# Side-chain preferences at the binding site of a DUF1902 protein

The target is a DUF1902 domain-containing protein from the bacterial candidate phyla, and the binder is an 82-residue minibinder. All structures and outcomes described here are model predictions, with no experimental measurement behind them.

Target sequence: MVKKDTKIILALRKKFPGRISVLVRKTQNGYMAEIIGPEICRGGFTQASSFSELIAQVNDCVQTILEIPEQYSSSMPQYMPPLSLAQELNEFPRLEFKGSVQFSINKEYACV

Starting binder sequence: SNKTLIIGFKISKKGLRVVRAEASNGEKLKITIKEERDGNTARWRIIVTDEDGRKFYIRLIAHFPEDTDPDEEEESFFVINA

A model of the two together, with the target as the first chain:
Amino acid sequence: MVKKDTKIILALRKKFPGRISVLVRKTQNGYMAEIIGPEICRGGFTQASSFSELIAQVNDCVQTILEIPEQYSSSMPQYMPPLSLAQELNEFPRLEFKGSVQFSINKEYACV
Amino acid sequence: SNKTLIIGFKISKKGLRVVRAEASNGEKLKITIKEERDGNTARWRIIVTDEDGRKFYIRLIAHFPEDTDPDEEEESFFVINA
Repeated sequence: MVKKDTKIILALRKKFPGRISVLVRKTQNGYMAEIIGPEICRGGFTQASSFSELIAQVNDCVQTILEIPEQYSSSMPQYMPPLSLAQELNEFPRLEFKGSVQFSINKEYACV
Repeated sequence: SNKTLIIGFKISKKGLRVVRAEASNGEKLKITIKEERDGNTARWRIIVTDEDGRKFYIRLIAHFPEDTDPDEEEESFFVINA
């Protein structure tokens, strides 16, 4: 049971590219995001009321595209934008923004 | 891109419904929706499938504090350049 789940988790984690490109736009009520690459993750769209929430929504979107079973969601790698950008957008929520943002996975989640 | 998809939703405490699903080339779209609730938060996984079998994924989130009017609706639109 436990060894079978570990094997499944490792296989699922291999599906995740190291980086994704996310087009982010500040909207009146929050943010919208489109995952524009790589191709395996392209075509995901989401929205959120804050940039911190947008990060979570982007990760949920990637897991949806990669068809990750919900029971394994918490064992998957998490994509993060550059820390300085995340800090700036959370600190200044009225700041206008539109741009392509590189989200990267934390390699520490690759160990099981 | 060679077509544009417009997908529109109305969102309330009662749920999510599709109010617009159009392609610039007139093709028909298939939409699959799965709802997940956790306390006052609702999330939806939406898969839009075109006639060629290409899939586009939309993740929606809404927060409904306990005193939210269940009949109040919010609209959300997505423009997909395919």

The site combines a target strand, running from Gly43 to Gln47, with a helical surface bearing Glu53, Gln57, Asp60, Cys61, Thr64 and Ile65. The binder's fifth strand pairs with the target strand, and its sixth lies against target Met32 and Phe45. Each design edits the binder and is compared with the working design, the best found up to that point.

## The paired strand and its neighbour

The first design is R54D/R59T, in the fifth strand. Binder Arg54 sits near a like charge, target Arg42. Binder Arg59 makes backbone hydrogen bonds to target Phe45, Thr46 and Gln57, rests against Cys61 and forms a salt bridge with Asp60. Predicted binding is greatly weakened relative to the working design. No reliable complex emerges, and neither edit can be blamed alone.

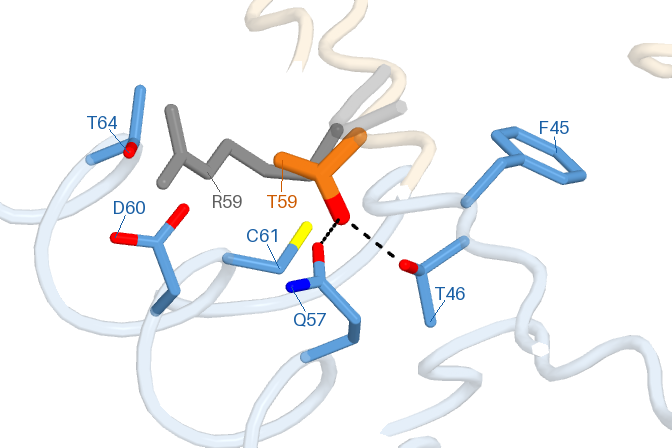
R59T beside target Phe45, Asp60 and Cys61, with the old side chain gray, the new one orange and target residues blue. Here and below, any dashes link polar atoms that lie close in one sampled model; only those that persist from model to model count as bonds in the text.

I61V shortens a binder residue that leans on target Glu53 and Gln57 and hydrogen-bonds through its backbone to Gln47. Binding after this edit is computed to be worse. Valine keeps only the Gln57 contact, while binder Arg45 gains a salt bridge with target Asp60. Its shorter reach may matter, though the lost contacts need not be the cause.

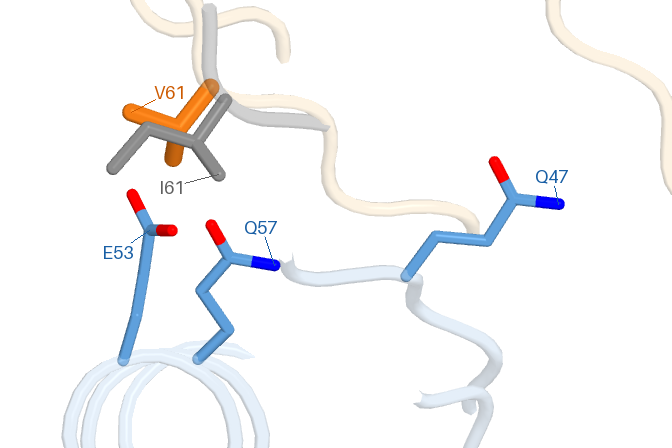
I61V with target Gln47, Glu53 and Gln57.

F78H alters the sixth-strand ring that covers target Met32, Phe45 and Thr46. Against the working design, it likely loses heavily on predicted binding. The binder cannot be placed with confidence, perhaps because a smaller, polar ring suits this largely nonpolar patch poorly.

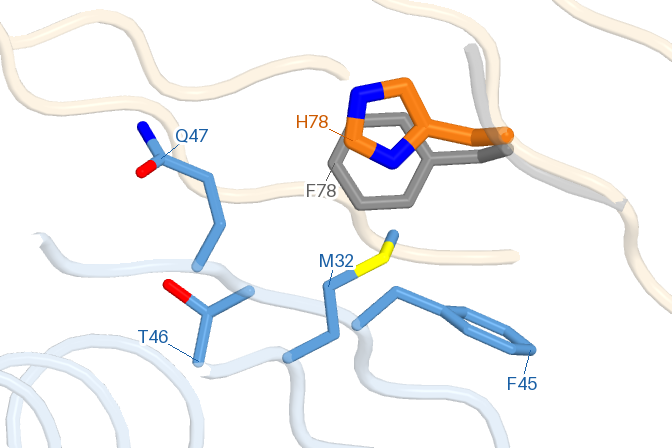
F78H, laid onto the earlier design's pose, with target Met32, Phe45, Thr46 and Gln47.

E74I replaces a sixth-strand glutamate that has no consistent contact with the target. The prediction is weakened binding. Isoleucine merely grazes target Asn29, and the contacts do not explain the loss.

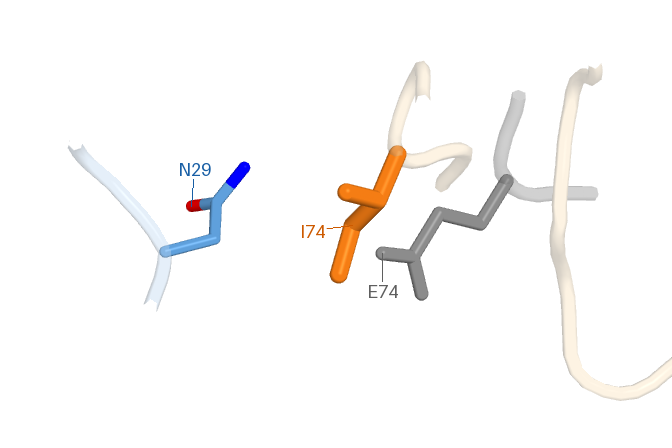
E74I with target Asn29.

## The centre of the paired strand

R59I removes the binder arginine that bridges to target Asp60. Modelled binding is worse than that of the working design. Isoleucine keeps the backbone bonds to target Phe45 and Thr46, but not Gln57, and binder Arg43 and Arg45 take over the salt bridging. Binder Ile61 and His63 no longer press on target Glu53, and binder Phe78 leaves target Met32, suggesting a shifted fit.

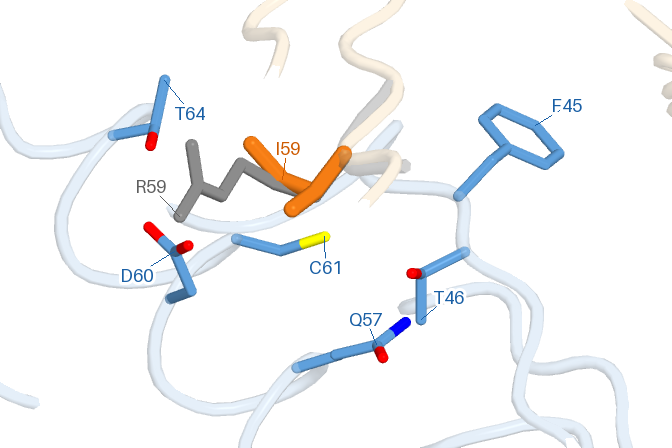
R59I with target Phe45, Asp60, Cys61 and Thr64.

R59F puts a ring where the same arginine meets target Asp60 and Cys61. This design is expected to lose on binding. Phenylalanine reaches target Thr64 and pairs its backbone with Phe45 and Gln47, but binder Leu60, Ile61 and Phe78 lose their packing against target Gln47, Glu53 and Thr46, respectively. The ring may be accommodated at its neighbours' expense.

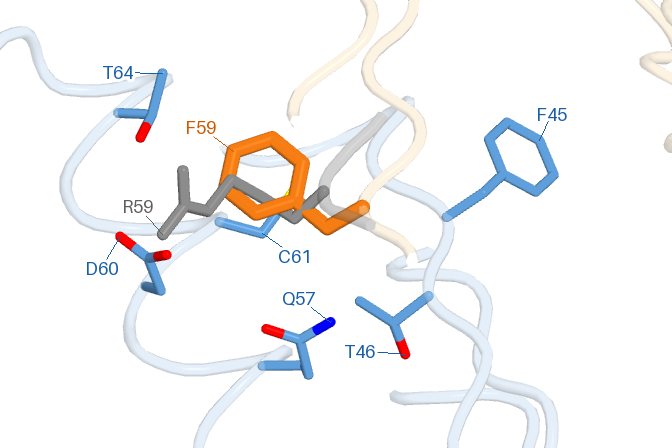
R59F with target Phe45, Asp60, Cys61 and Thr64.

R59W/L60V changes that arginine together with binder Leu60, which rests on target Gln47. Predicted binding is sharply weakened. No dependable arrangement is found; crowding by tryptophan is plausible, but cannot be separated from the shortening of Leu60.

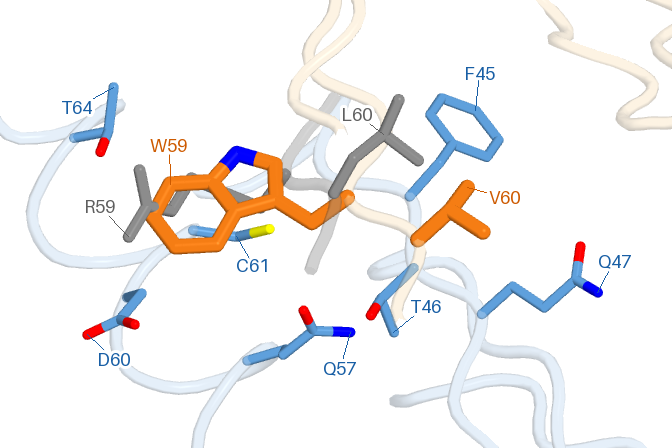
R59W/L60V with target Phe45, Gln47, Asp60 and Cys61.

F56M/Y57Q replaces binder Phe56, which brushes target Gly43, and binder Tyr57, which pairs its backbone with target Gly43 and Phe45 and lays its ring on Thr64 and Ile65. Computed binding is far worse, and the placement becomes uncertain. Removing both aromatic rings probably costs nonpolar surface, although their shares are unknown.

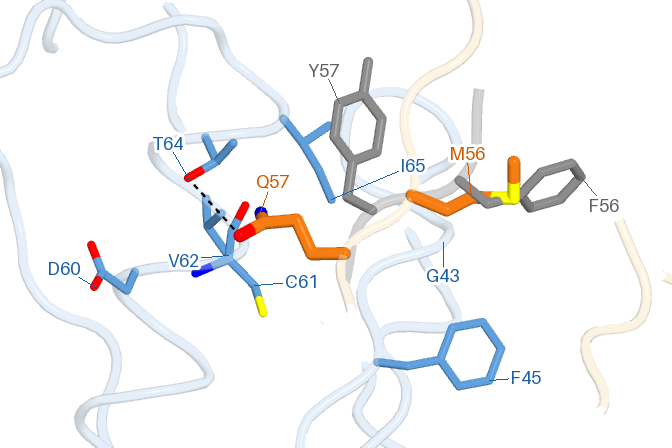
F56M/Y57Q with target Gly43, Phe45, Thr64 and Ile65.

Y57W enlarges the binder ring lying on target Thr64 and Ile65. It likely wins on predicted binding by a wide margin and becomes the working design. Tryptophan keeps the backbone pairing and the Ile65 contact, but not the contact with Thr64. Its broader face may cover Ile65 better, though no new contact accounts for the gain.

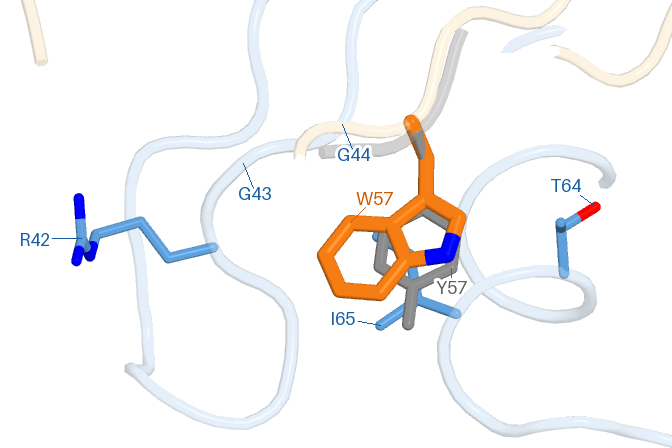
Y57W with target Arg42, Gly43, Gly44, Thr64 and Ile65.

## Around target Phe45 and Gln47

F78Q replaces the binder ring that now touches target Gln47 as well as Met32, Phe45 and Thr46. Modelled binding is greatly weakened. No trustworthy complex results, presumably because a flexible amide cannot stand in for a flat, nonpolar surface.

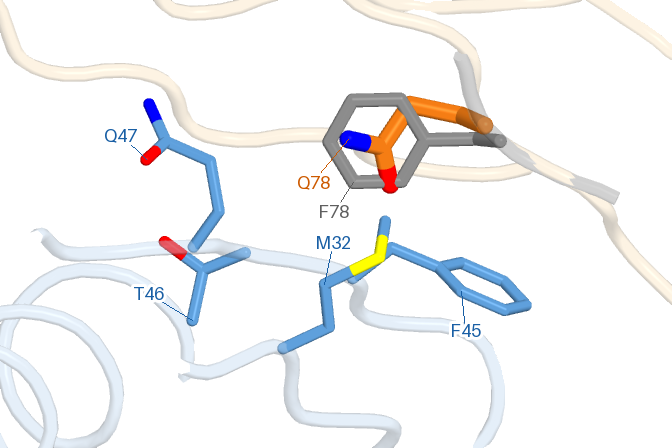
F78Q, laid onto the earlier design's pose, with target Met32, Phe45, Thr46 and Gln47.

I61K/F77V edits binder Ile61, in contact with target Gln47, Glu53 and Gln57, and binder Phe77, which skims target Met32. Binding is predicted to be better, and both edits are carried forward. Lysine retains only Gln57, and valine still skims Met32. Binder Ser76 gains a hydrogen bond to target Gln47, while binder His63 loses one to target Glu53. Neither edit can take the credit alone, but the contacts that I61V also gave up appear dispensable here.

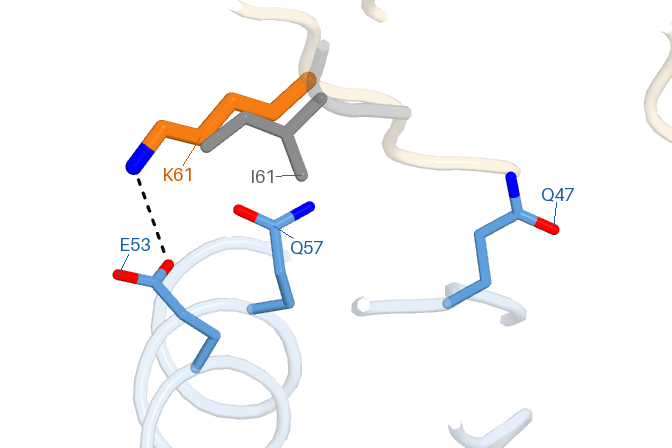
I61K with target Gln47, Glu53 and Gln57.

F56L replaces a binder ring that now lies against target Phe45. It likely loses on predicted binding. Leucine touches both Gly43 and Phe45 of the target, so an aromatic face may matter more than contact alone.

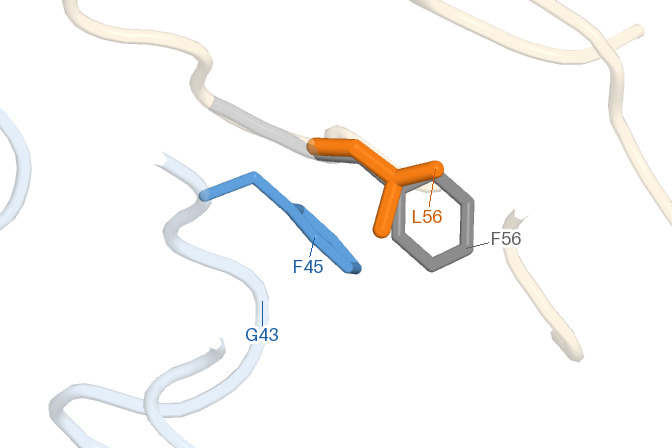
F56L with target Gly43 and Phe45.

I58F enlarges a fifth-strand residue that only just reaches target Phe45. Computed binding is weakened. The new ring does settle against Phe45, so the contacts leave this outcome unexplained.

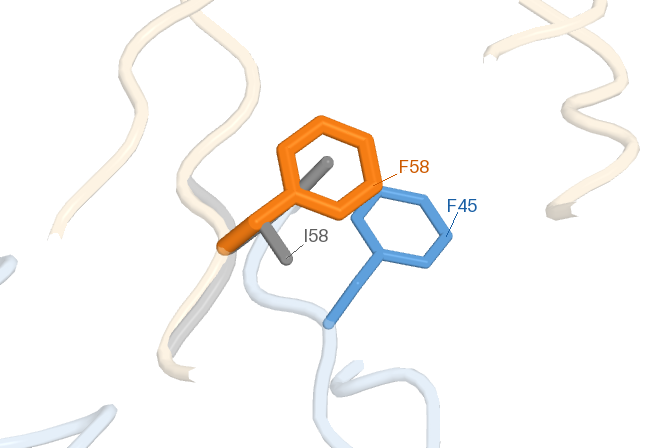
I58F with target Phe45.

F78L keeps a nonpolar binder side chain over target Met32, Phe45, Thr46 and Gln47. Predicted binding is much worse than that of the working design. The complex is no longer reliably modelled, which suggests that this patch needs the ring's shape as well as its hydrophobicity.

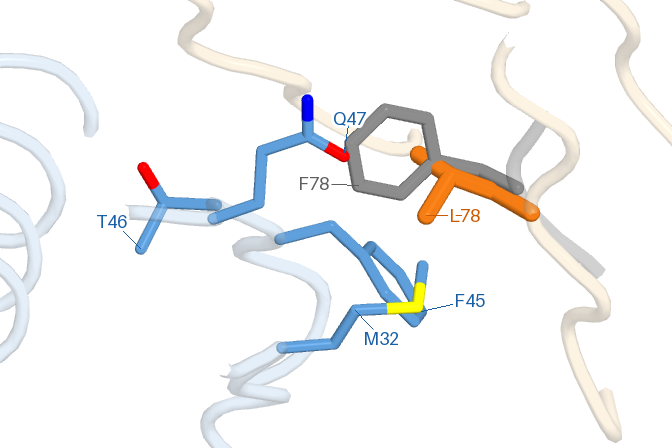
F78L with target Met32, Phe45, Thr46 and Gln47.

F56N/I80K makes polar two binder residues that both rest on target Phe45. The pair is expected to lose badly on binding. No convincing placement remains, probably because Phe45 loses nonpolar cover, though the edits are not separated.

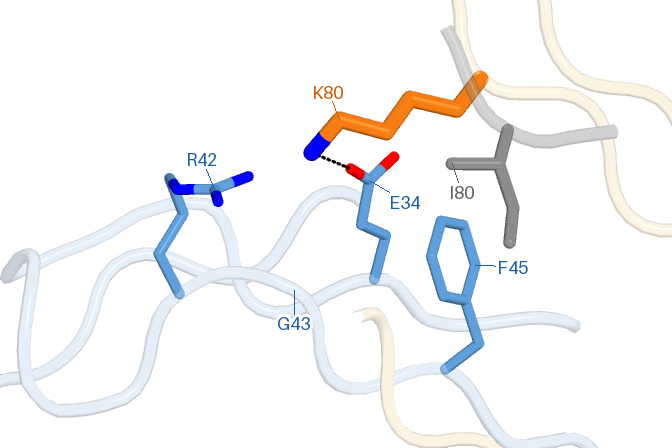
I80K with target Glu34, Arg42, Gly43 and Phe45.

## From the rim to the centre

R54I removes the binder charge near target Arg42. Predicted binding is essentially unchanged, and the working design keeps Arg54. Isoleucine makes no lasting contact, and the repulsion it relieves seems to matter little.

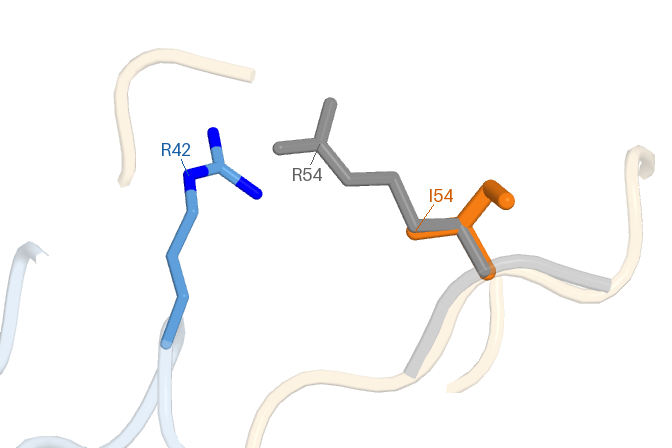
R54I with target Arg42.

F78Y adds a hydroxyl to the binder ring over target Met32, Phe45, Thr46 and Gln47. Modelled binding is far worse. Tyrosine keeps these contacts and even adds a hydrogen bond to Gln47, so the contacts do not explain the drop. Partly burying a polar group may cost more than that bond returns.

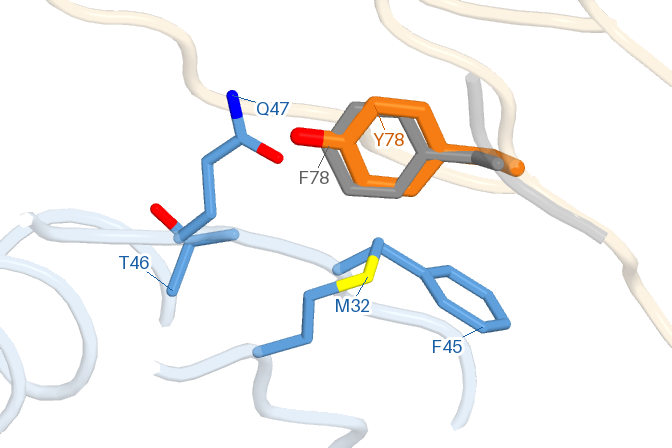
F78Y with target Met32, Phe45, Thr46 and Gln47.

F56A/R59K trims the binder ring on target Phe45 and changes binder Arg59, which now hydrogen-bonds to target Thr64 besides bridging to Asp60. The design likely loses heavily on predicted binding. Lysine preserves both polar interactions but no longer nestles against Asp60, and alanine still touches Phe45. Loss of the ring would fit the F56L result, although lysine may contribute.

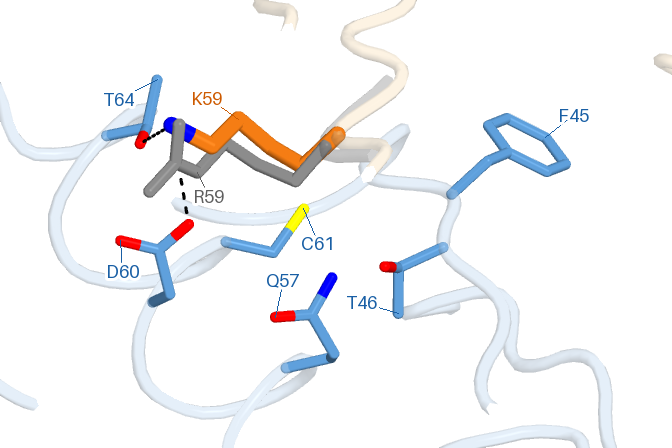
R59K with target Phe45, Asp60, Cys61 and Thr64.

R59V puts a small, branched side chain in place of the arginine that meets target Asp60, Cys61 and Thr64. Predicted binding is improved, and this becomes the working design. Valine fits against all of these, keeps the backbone bonds to target Phe45 and Thr46, and restores the one to Gln57. Binder Arg45 now supplies the salt bridge to target Asp60 and the hydrogen bond to Thr64. That bridge also appeared with isoleucine and phenylalanine, so valine's compact, strand-favoring shape is a likelier explanation. Those edits, however, were made in the starting design, so the comparison is imperfect.

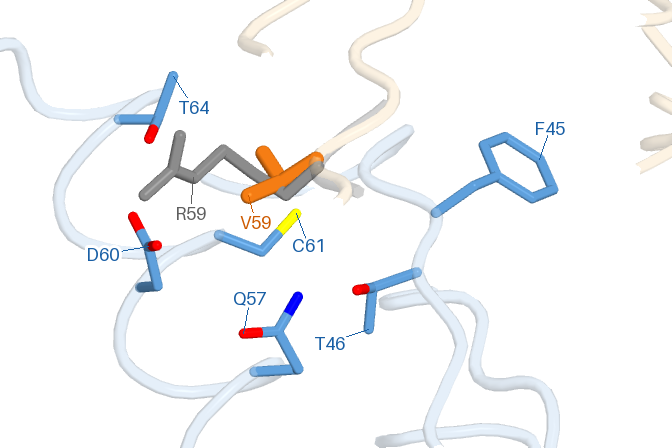
R59V with target Phe45, Gln57, Asp60, Cys61 and Thr64.

## What the target wants from a binder

The best design overall carries Y57W/R59V/I61K/F77V. Its interface is confidently modelled, and it is predicted to bind far better than the starting design.

Final binder sequence: SNKTLIIGFKISKKGLRVVRAEASNGEKLKITIKEERDGNTARWRIIVTDEDGRKFWIVLKAHFPEDTDPDEEEESVFVINA

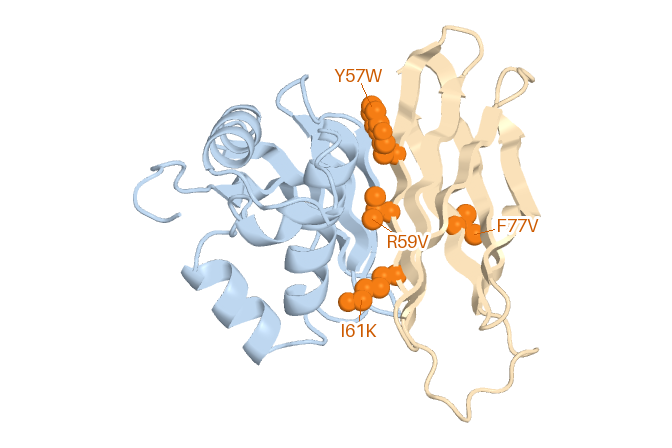
The whole final complex, with the target pale blue, the binder pale orange and the side chains that differ from the start as orange spheres.

The predictions favor a binder strand that pairs with target Gly43 and Phase-matched Phe45 through positions 57 and 59. Binder position 57 does best with tryptophan against target Ile65. In the final setting, position 59 favors compact valine, with binder Arg43 and Arg45 answering the charge of target Asp60. Lysine at 61 and valine at 77 are supported only as a pair.

Around target Phe45, the predictions favor phenylalanine at binder position 78, where histidine, glutamine, leucine and tyrosine all fare far worse. They also favor keeping binder Phe56 and, less certainly, a nonpolar residue at 80. Edits to avoid include polar replacements around that target ring, an aromatic side chain at binder position 58 or 59, and isoleucine at 74. Removing the like charge at position 54 brings no predicted benefit.